# Editing an antibody against Vibrio HypC

The starting design is an antibody Fv, modelled with its heavy and light chain loops against the strands and loops of hydrogenase isoenzymes formation protein HypC from Vibrio. All structures and binding changes here are computed, with nothing measured in the lab.

Target sequence: MCLCIPSCVIEVRPDTQTALVETMGVVKEVSTHLIAEPVHVGEHLLIHVGFAISKIDQEEARKSLETYQKLMDEIDPEQAWIG

Starting design: VH: QVQLVESGAEVKKPGSSVKVSCKASGGLSSINALSWVRQAPGRGLEWMGRFLFMLDDTNYAQNFPGRVTITADKSTSTVYMELRSLTSDDTAVYYCARDEDDTGMDVWGQGTMVTVSS VL: AIRMTQSPSTLSASVGDRVTITCRASQTIYHSLAWYQQKPGKAPKLLIYDASNLQSGVPSRFSGSGSGTEFTLTISSLQPDDFATYYCQQDSLFRPSTFGQGTRLEIK

Binder residues carry H: for the heavy chain or L: for the light chain, numbered sequentially along each. Residues without a colon prefix, such as H48 and L34, belong to the target.

The light chain lies along the strand running from V26 to S31, where L:H31 makes backbone hydrogen bonds with V27, L:D50 pairs with K28 and L:R95 pairs with E29. The heavy chain meets a largely nonpolar patch around V49 and F51 through H:L52, H:M54 and H:L55. Each step is compared with the parent sequence, meaning the best design so far.

## Step 1: H:N32S and L:F94Y

Do H:N32S and L:F94Y together reduce predicted affinity? No, they raise it, and this variant becomes the parent sequence.

In CDR-H1, H:N32 rests against H48, whereas serine only grazes H48 and V49. In CDR-L3, tyrosine keeps the phenylalanine's contacts with T18, E29, V30, S31, G50 and F51 and adds a hydrogen bond to E29. A hydroxyl plausibly suits this partly polar surface, but the gain cannot be assigned to either edit alone.

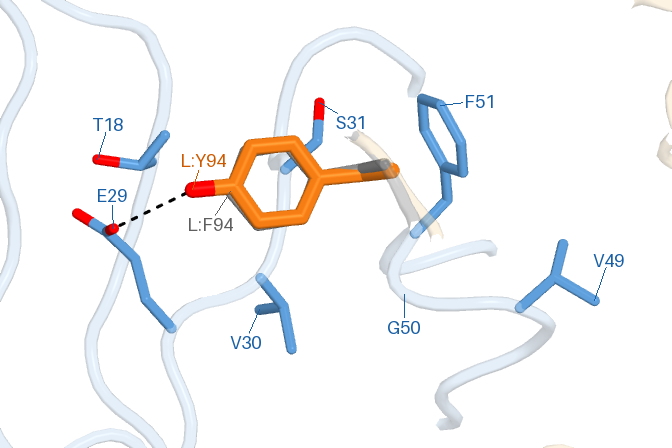
L:F94Y beside E29, S31 and F51, with the old side chain in gray, the new one in orange and target residues in blue. Only one of the repeated predictions is pictured each time, with dashes for its possible hydrogen bonds; the description keeps to bonds found in a majority of the models.

## Step 2: L:Y30T

What happens to binding if we introduce L:Y30T? Predicted binding falls sharply, so the parent sequence stays.

In CDR-L1, the tyrosine lies across L20, V27 and E29 and hydrogen-bonds to R13. The variant cannot be placed reliably on the target. Threonine has a hydroxyl too, but probably lacks the reach and broad face to do either job.

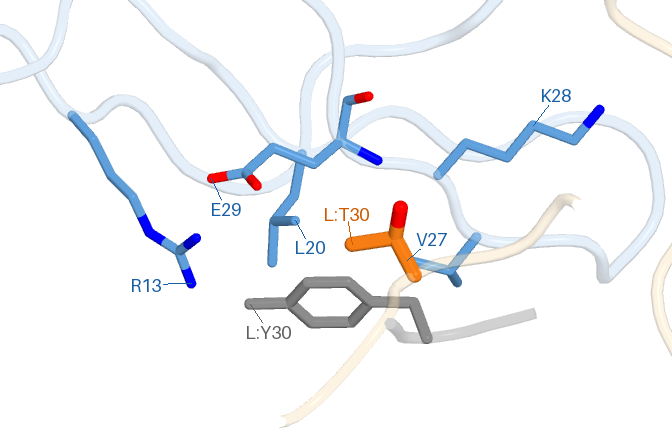
L:Y30T, overlaid on the earlier pose, with R13, L20, V27 and E29.

## Step 3: H:D101E

Does H:D101E reduce modelled binding? Yes, it does, and the edit is dropped.

The CDR-H3 aspartate contacts H48 and V49 and hydrogen-bonds to the V49 backbone. Glutamate still touches V49 and gains a backbone hydrogen bond to K28, but loses the other interactions. With the charge unchanged, the extra methylene seems to spoil the fit to this loop.

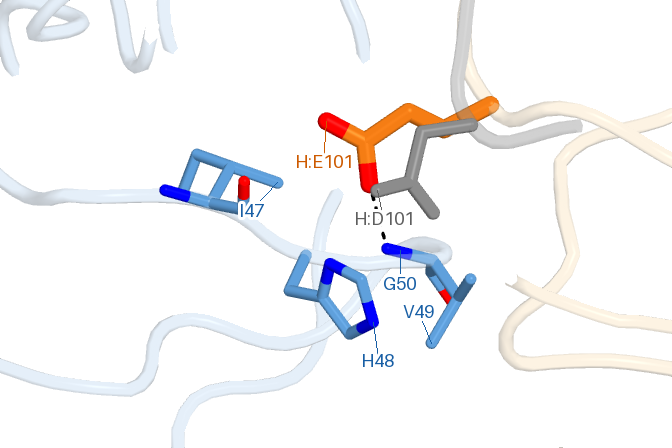
H:D101E next to I47, H48, V49 and G50.

## Step 4: H:D102E

Would we expect H:D102E to bind less well than the parent sequence? Yes, much weaker binding is expected, and the aspartate stays.

This neighbouring CDR-H3 residue only brushes K28, and the glutamate variant has no dependable pose. So light a contact does not explain so large a loss.

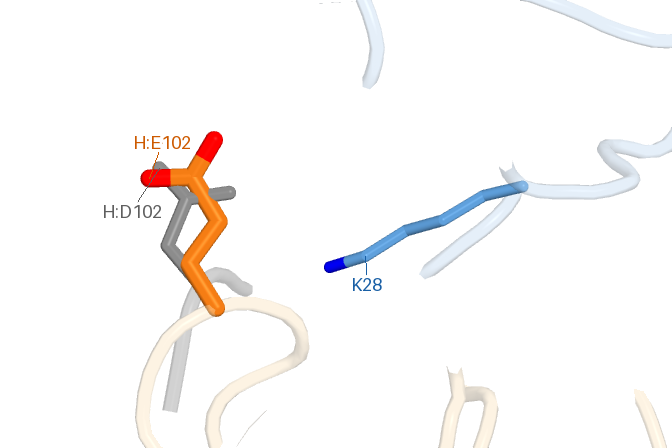
H:D102E near K28, superimposed on the earlier pose.

## Step 5: L:Y30L and L:Y94W

After L:Y30L and L:Y94W, does predicted binding go down? Yes, steeply, and neither edit is kept.

No reliable pose emerges. Leucine cannot make the hydrogen bond from L:Y30 to R13, and tryptophan replaces the L:Y94 hydroxyl near E29 with a bulkier ring system. Either edit, or both, could be responsible.

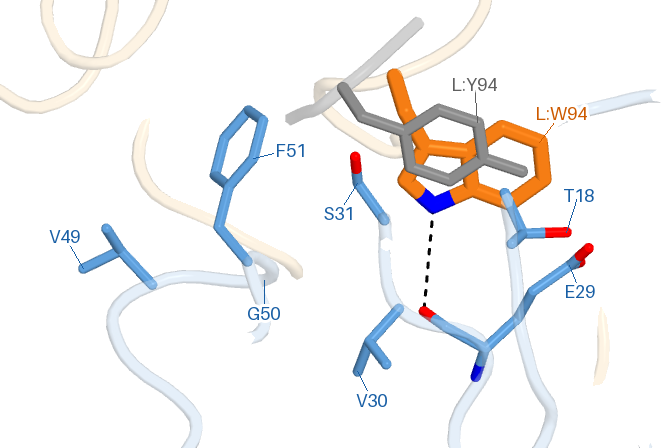
L:Y94W with T18, E29, S31 and F51.

## Step 6: L:D50W

Does L:D50W lower predicted affinity? Yes, by a wide margin, so the parent sequence is unchanged.

In CDR-L2, the aspartate sits against V26 and forms a salt bridge with K28. With tryptophan, the binder's placement becomes uncertain. Losing the charge pair and crowding the strand are both plausible causes.

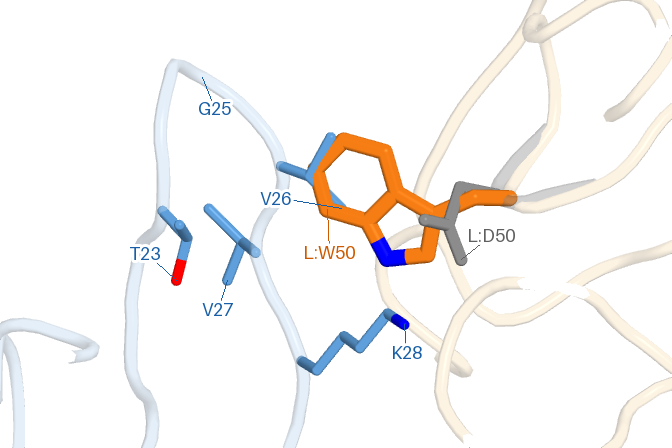
L:D50W, laid over the earlier pose, beside V26, V27 and K28.

## Step 7: H:S32D

If we make H:S32D, what happens to binding? It is predicted to drop heavily, and serine is retained.

Serine lightly touches H48 and V49, while the aspartate variant finds no trustworthy pose. The similarly sized asparagine fits here in the starting design, which suggests that the trouble is a negative charge beside this patch.

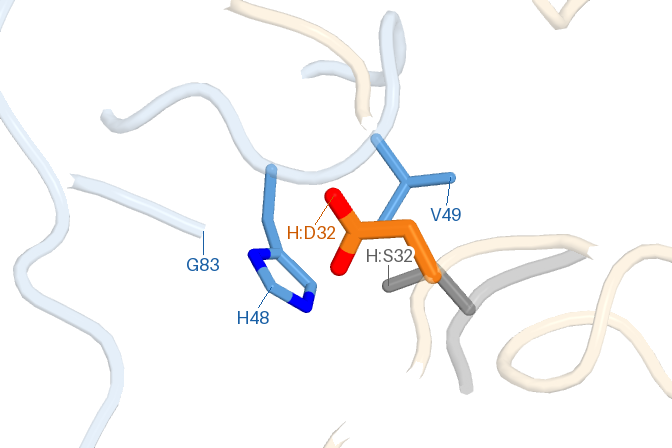
H:S32D with H48, V49 and G83.

## Step 8: H:L52V and L:H31W

Do H:L52V and L:H31W reduce computed binding? Yes, greatly, and both are set aside.

H:L52 in CDR-H2 covers V49 and F51, and L:H31 in CDR-L1 lies against V26 and V27, hydrogen-bonding to the V27 backbone. The variant has no reliable placement. Valine may leave a gap, or tryptophan may disturb the backbone pairing, but this step cannot separate the two.

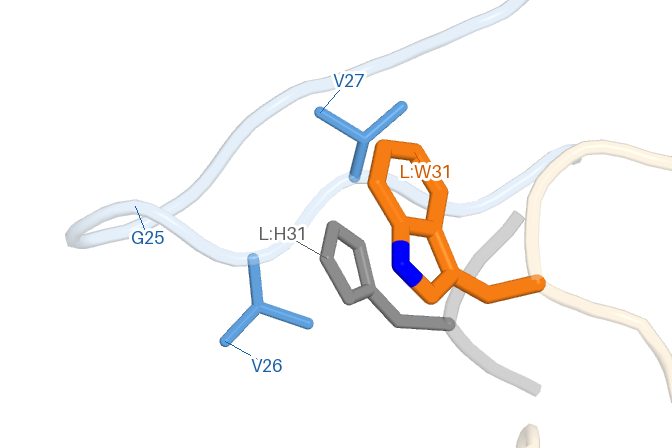
L:H31W alongside G25, V26 and V27.

## Step 9: L:Y30S

Should we anticipate weaker binding from L:Y30S? Yes, far weaker binding is predicted, so tyrosine stays.

Again the pose is uncertain. Like threonine, serine is probably too short to reach R13 or cover L20 and V27, so a hydroxyl alone appears insufficient.

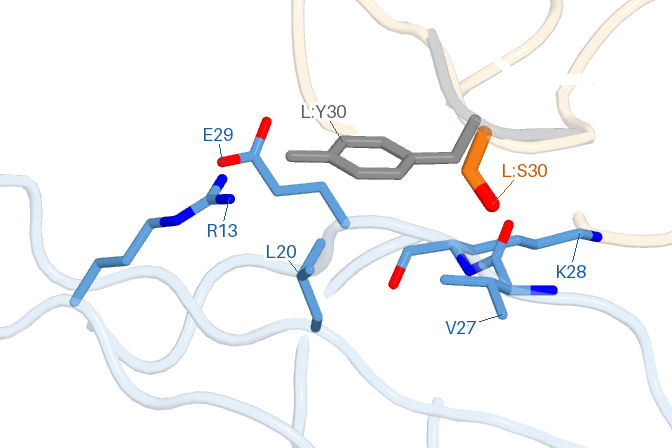
L:Y30S, placed on the earlier pose, with R13, L20, V27 and E29.

## Step 10: L:S56I

Does modelled binding go down after L:S56I? No, it goes up, and the variant becomes the parent sequence.

Neither serine nor isoleucine makes a consistent target contact from this CDR-L2 position here. The binder shifts on the target, but the contacts do not explain the gain.

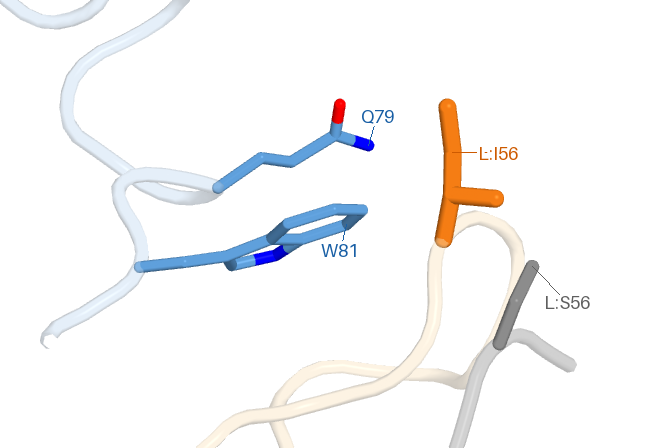
L:S56I with Q79 and W81.

## Step 11: H:D102W

Does H:D102W reduce predicted affinity? No, it raises it, and tryptophan joins the parent sequence.

In the current pose, aspartate only skims L3 and K28. Tryptophan settles against I5, T23 and K28. Its broad ring probably buries nonpolar surface, possibly including the lysine's hydrocarbon stem. Given the result with glutamate in step 4, this site seems to reward ring surface over a longer acidic side chain.

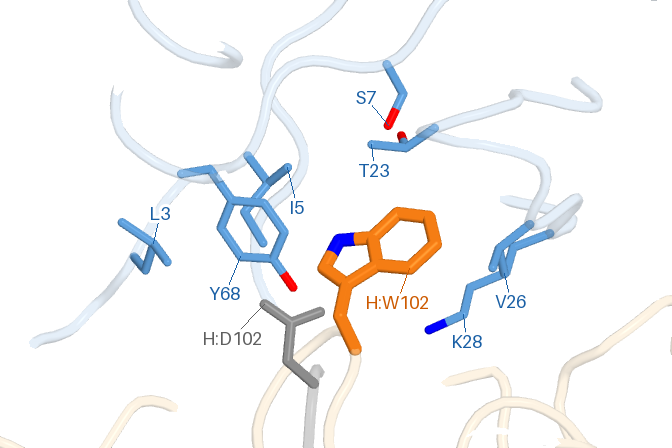
H:D102W among L3, I5, T23 and K28.

## Step 12: H:W102D and L:Y94W

What happens when we combine H:W102D with L:Y94W? Predicted binding decreases greatly, and the parent sequence stands.

The restored aspartate gives up I5, T23 and K28 and merely grazes V49. L:W94 keeps most of the tyrosine's neighbours but loses V30 and the hydrogen bond to E29.

The pose also shifts. H:S32 gains contact with V49 and H:M54 trades I53 for F51, while H:L52 loses V49 and H:D101 loses H48. Undoing step 11 probably accounts for some of the loss, but L:Y94W is not tested alone.

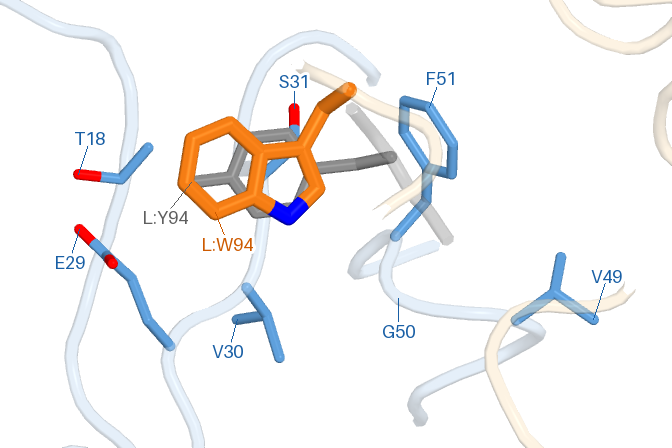
L:Y94W beside E29, V30, S31 and F51.

## Step 13: H:A33P

Does H:A33P reduce binding in the model? Yes, it does, so alanine remains.

Proline presses against V49, which the CDR-H1 alanine hardly reaches. Elsewhere, H:L52 loses V49, H:D101 loses H48 and L:Y94 loses G50. The rigid ring may win its own contact by displacing more useful ones.

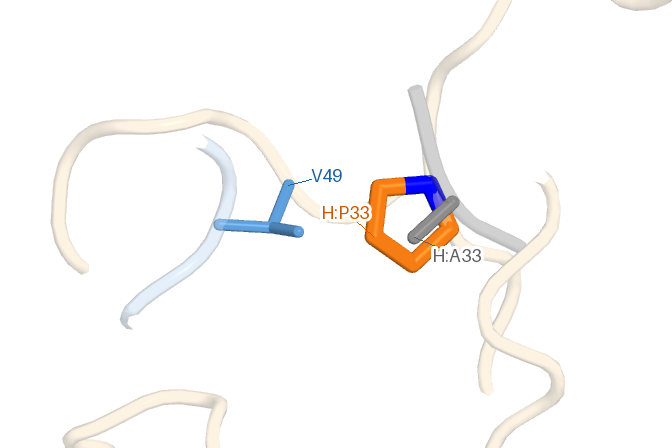
H:A33P next to V49.

## Step 14: L:Y94K

Would we expect L:Y94K to bind less well? Yes, weaker binding is expected, and tyrosine is kept.

Lysine replaces the hydrogen bond to E29 with a salt bridge and retains most contacts, but loses T18. H:L55 also parts from L34. A flexible, charged chain probably fills this site less well than a flat ring, and E29 already has a partner in L:R95.

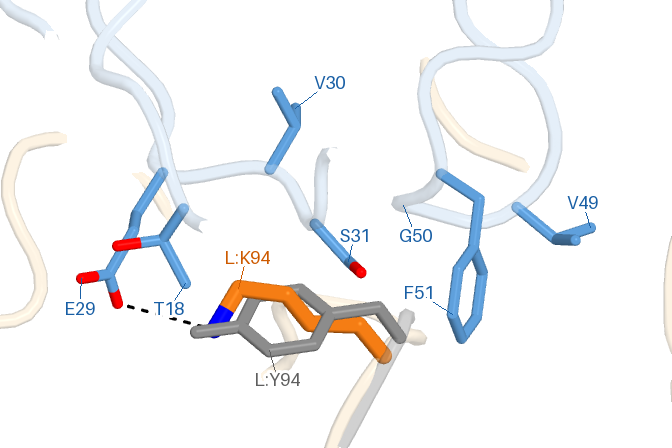
L:Y94K with T18, E29, S31 and F51.

## Step 15: H:L55I

After H:L55I, does predicted binding go down? No, it stays about level, and the parent sequence keeps its leucine.

The CDR-H2 leucine touches L34 and F51, while isoleucine holds only F51. This suggests that the L34 contact is dispensable when a similar hydrophobic side chain still meets F51.

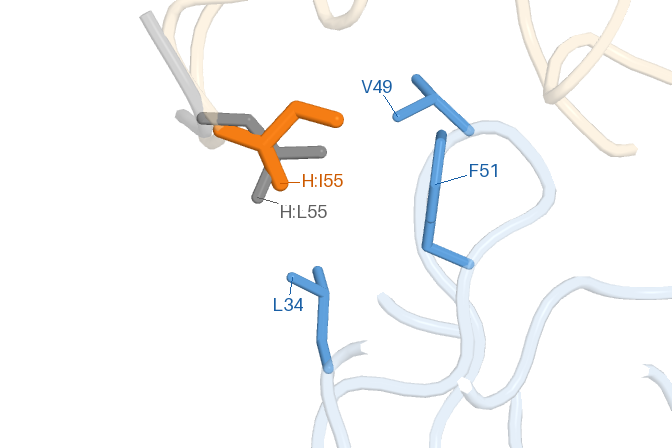
H:L55I near L34, V49 and F51.

## Step 16: L:I56T

Does L:I56T lower predicted affinity? No, it leaves it much the same, and the edit is not adopted.

In the current parent sequence, isoleucine reaches I75 near the target's C-terminus, while threonine meets P77 instead. Both side chains are beta-branched, and the site appears to tolerate either, with no particular need for I75.

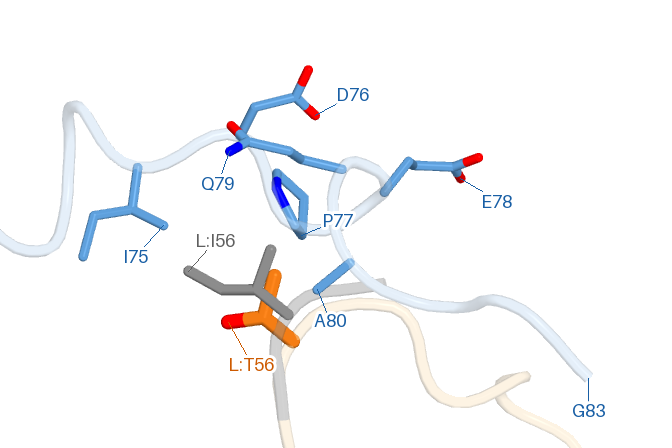
L:I56T with I75, P77 and Q79.

## Step 17: L:S92I

What happens to binding with L:S92I? Predicted binding holds roughly steady, so serine stays.

The CDR-L3 serine lightly touches E29, V49 and G50, and isoleucine leans on E29 alone. Extra nonpolar bulk beside a charged residue apparently adds little.

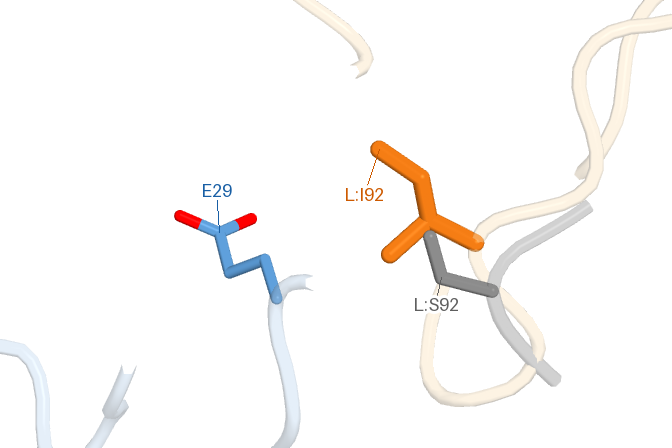
L:S92I beside E29.

## The resulting design

The best design overall is the one from step 11, carrying H:N32S, H:D102W, L:S56I and L:F94Y. It is predicted to bind far better than the start, although confidence in its modelled interface is only moderate.

Final design: VH: QVQLVESGAEVKKPGSSVKVSCKASGGLSSISALSWVRQAPGRGLEWMGRFLFMLDDTNYAQNFPGRVTITADKSTSTVYMELRSLTSDDTAVYYCARDEDWTGMDVWGQGTMVTVSS VL: AIRMTQSPSTLSASVGDRVTITCRASQTIYHSLAWYQQKPGKAPKLLIYDASNLQIGVPSRFSGSGSGTEFTLTISSLQPDDFATYYCQQDSLYRPSTFGQGTRLEIK

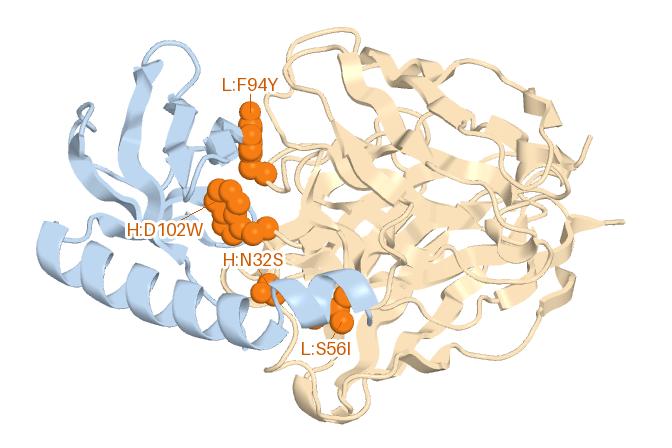
The whole final complex, with the target in pale blue, the binder in pale orange and side chains that differ from the start as orange spheres.

## What this target wants from a binder

Along the V26 to S31 strand, the predictions favor tyrosine at L:30 to span L20 and V27 and reach R13, and aspartate at L:50 to pair with K28. They favor tyrosine over lysine at L:94, where a ring covers the surface from T18 to F51 and a hydroxyl meets E29. The backbone pairing of L:H31 and the salt bridge of L:R95 complete this side, though neither is tested alone.

On the heavy chain, they favor tryptophan at H:102 against I5, T23 and K28, and a short aspartate at H:101 to bond with the backbone of V49 and G50. H:L52, H:M54 and H:L55 supply hydrophobic cover around V49, F51 and I53. There is some freedom at H:55 (leucine or isoleucine), L:56 (isoleucine or threonine) and L:92 (serine or isoleucine).

The predictions argue against small residues at L:30, tryptophan at L:50, aspartate at H:32, proline at H:33 and glutamate at H:101 or H:102. The edits L:Y30L, L:Y94W, H:L52V and L:H31W also deserve caution, although they appear only in paired edits.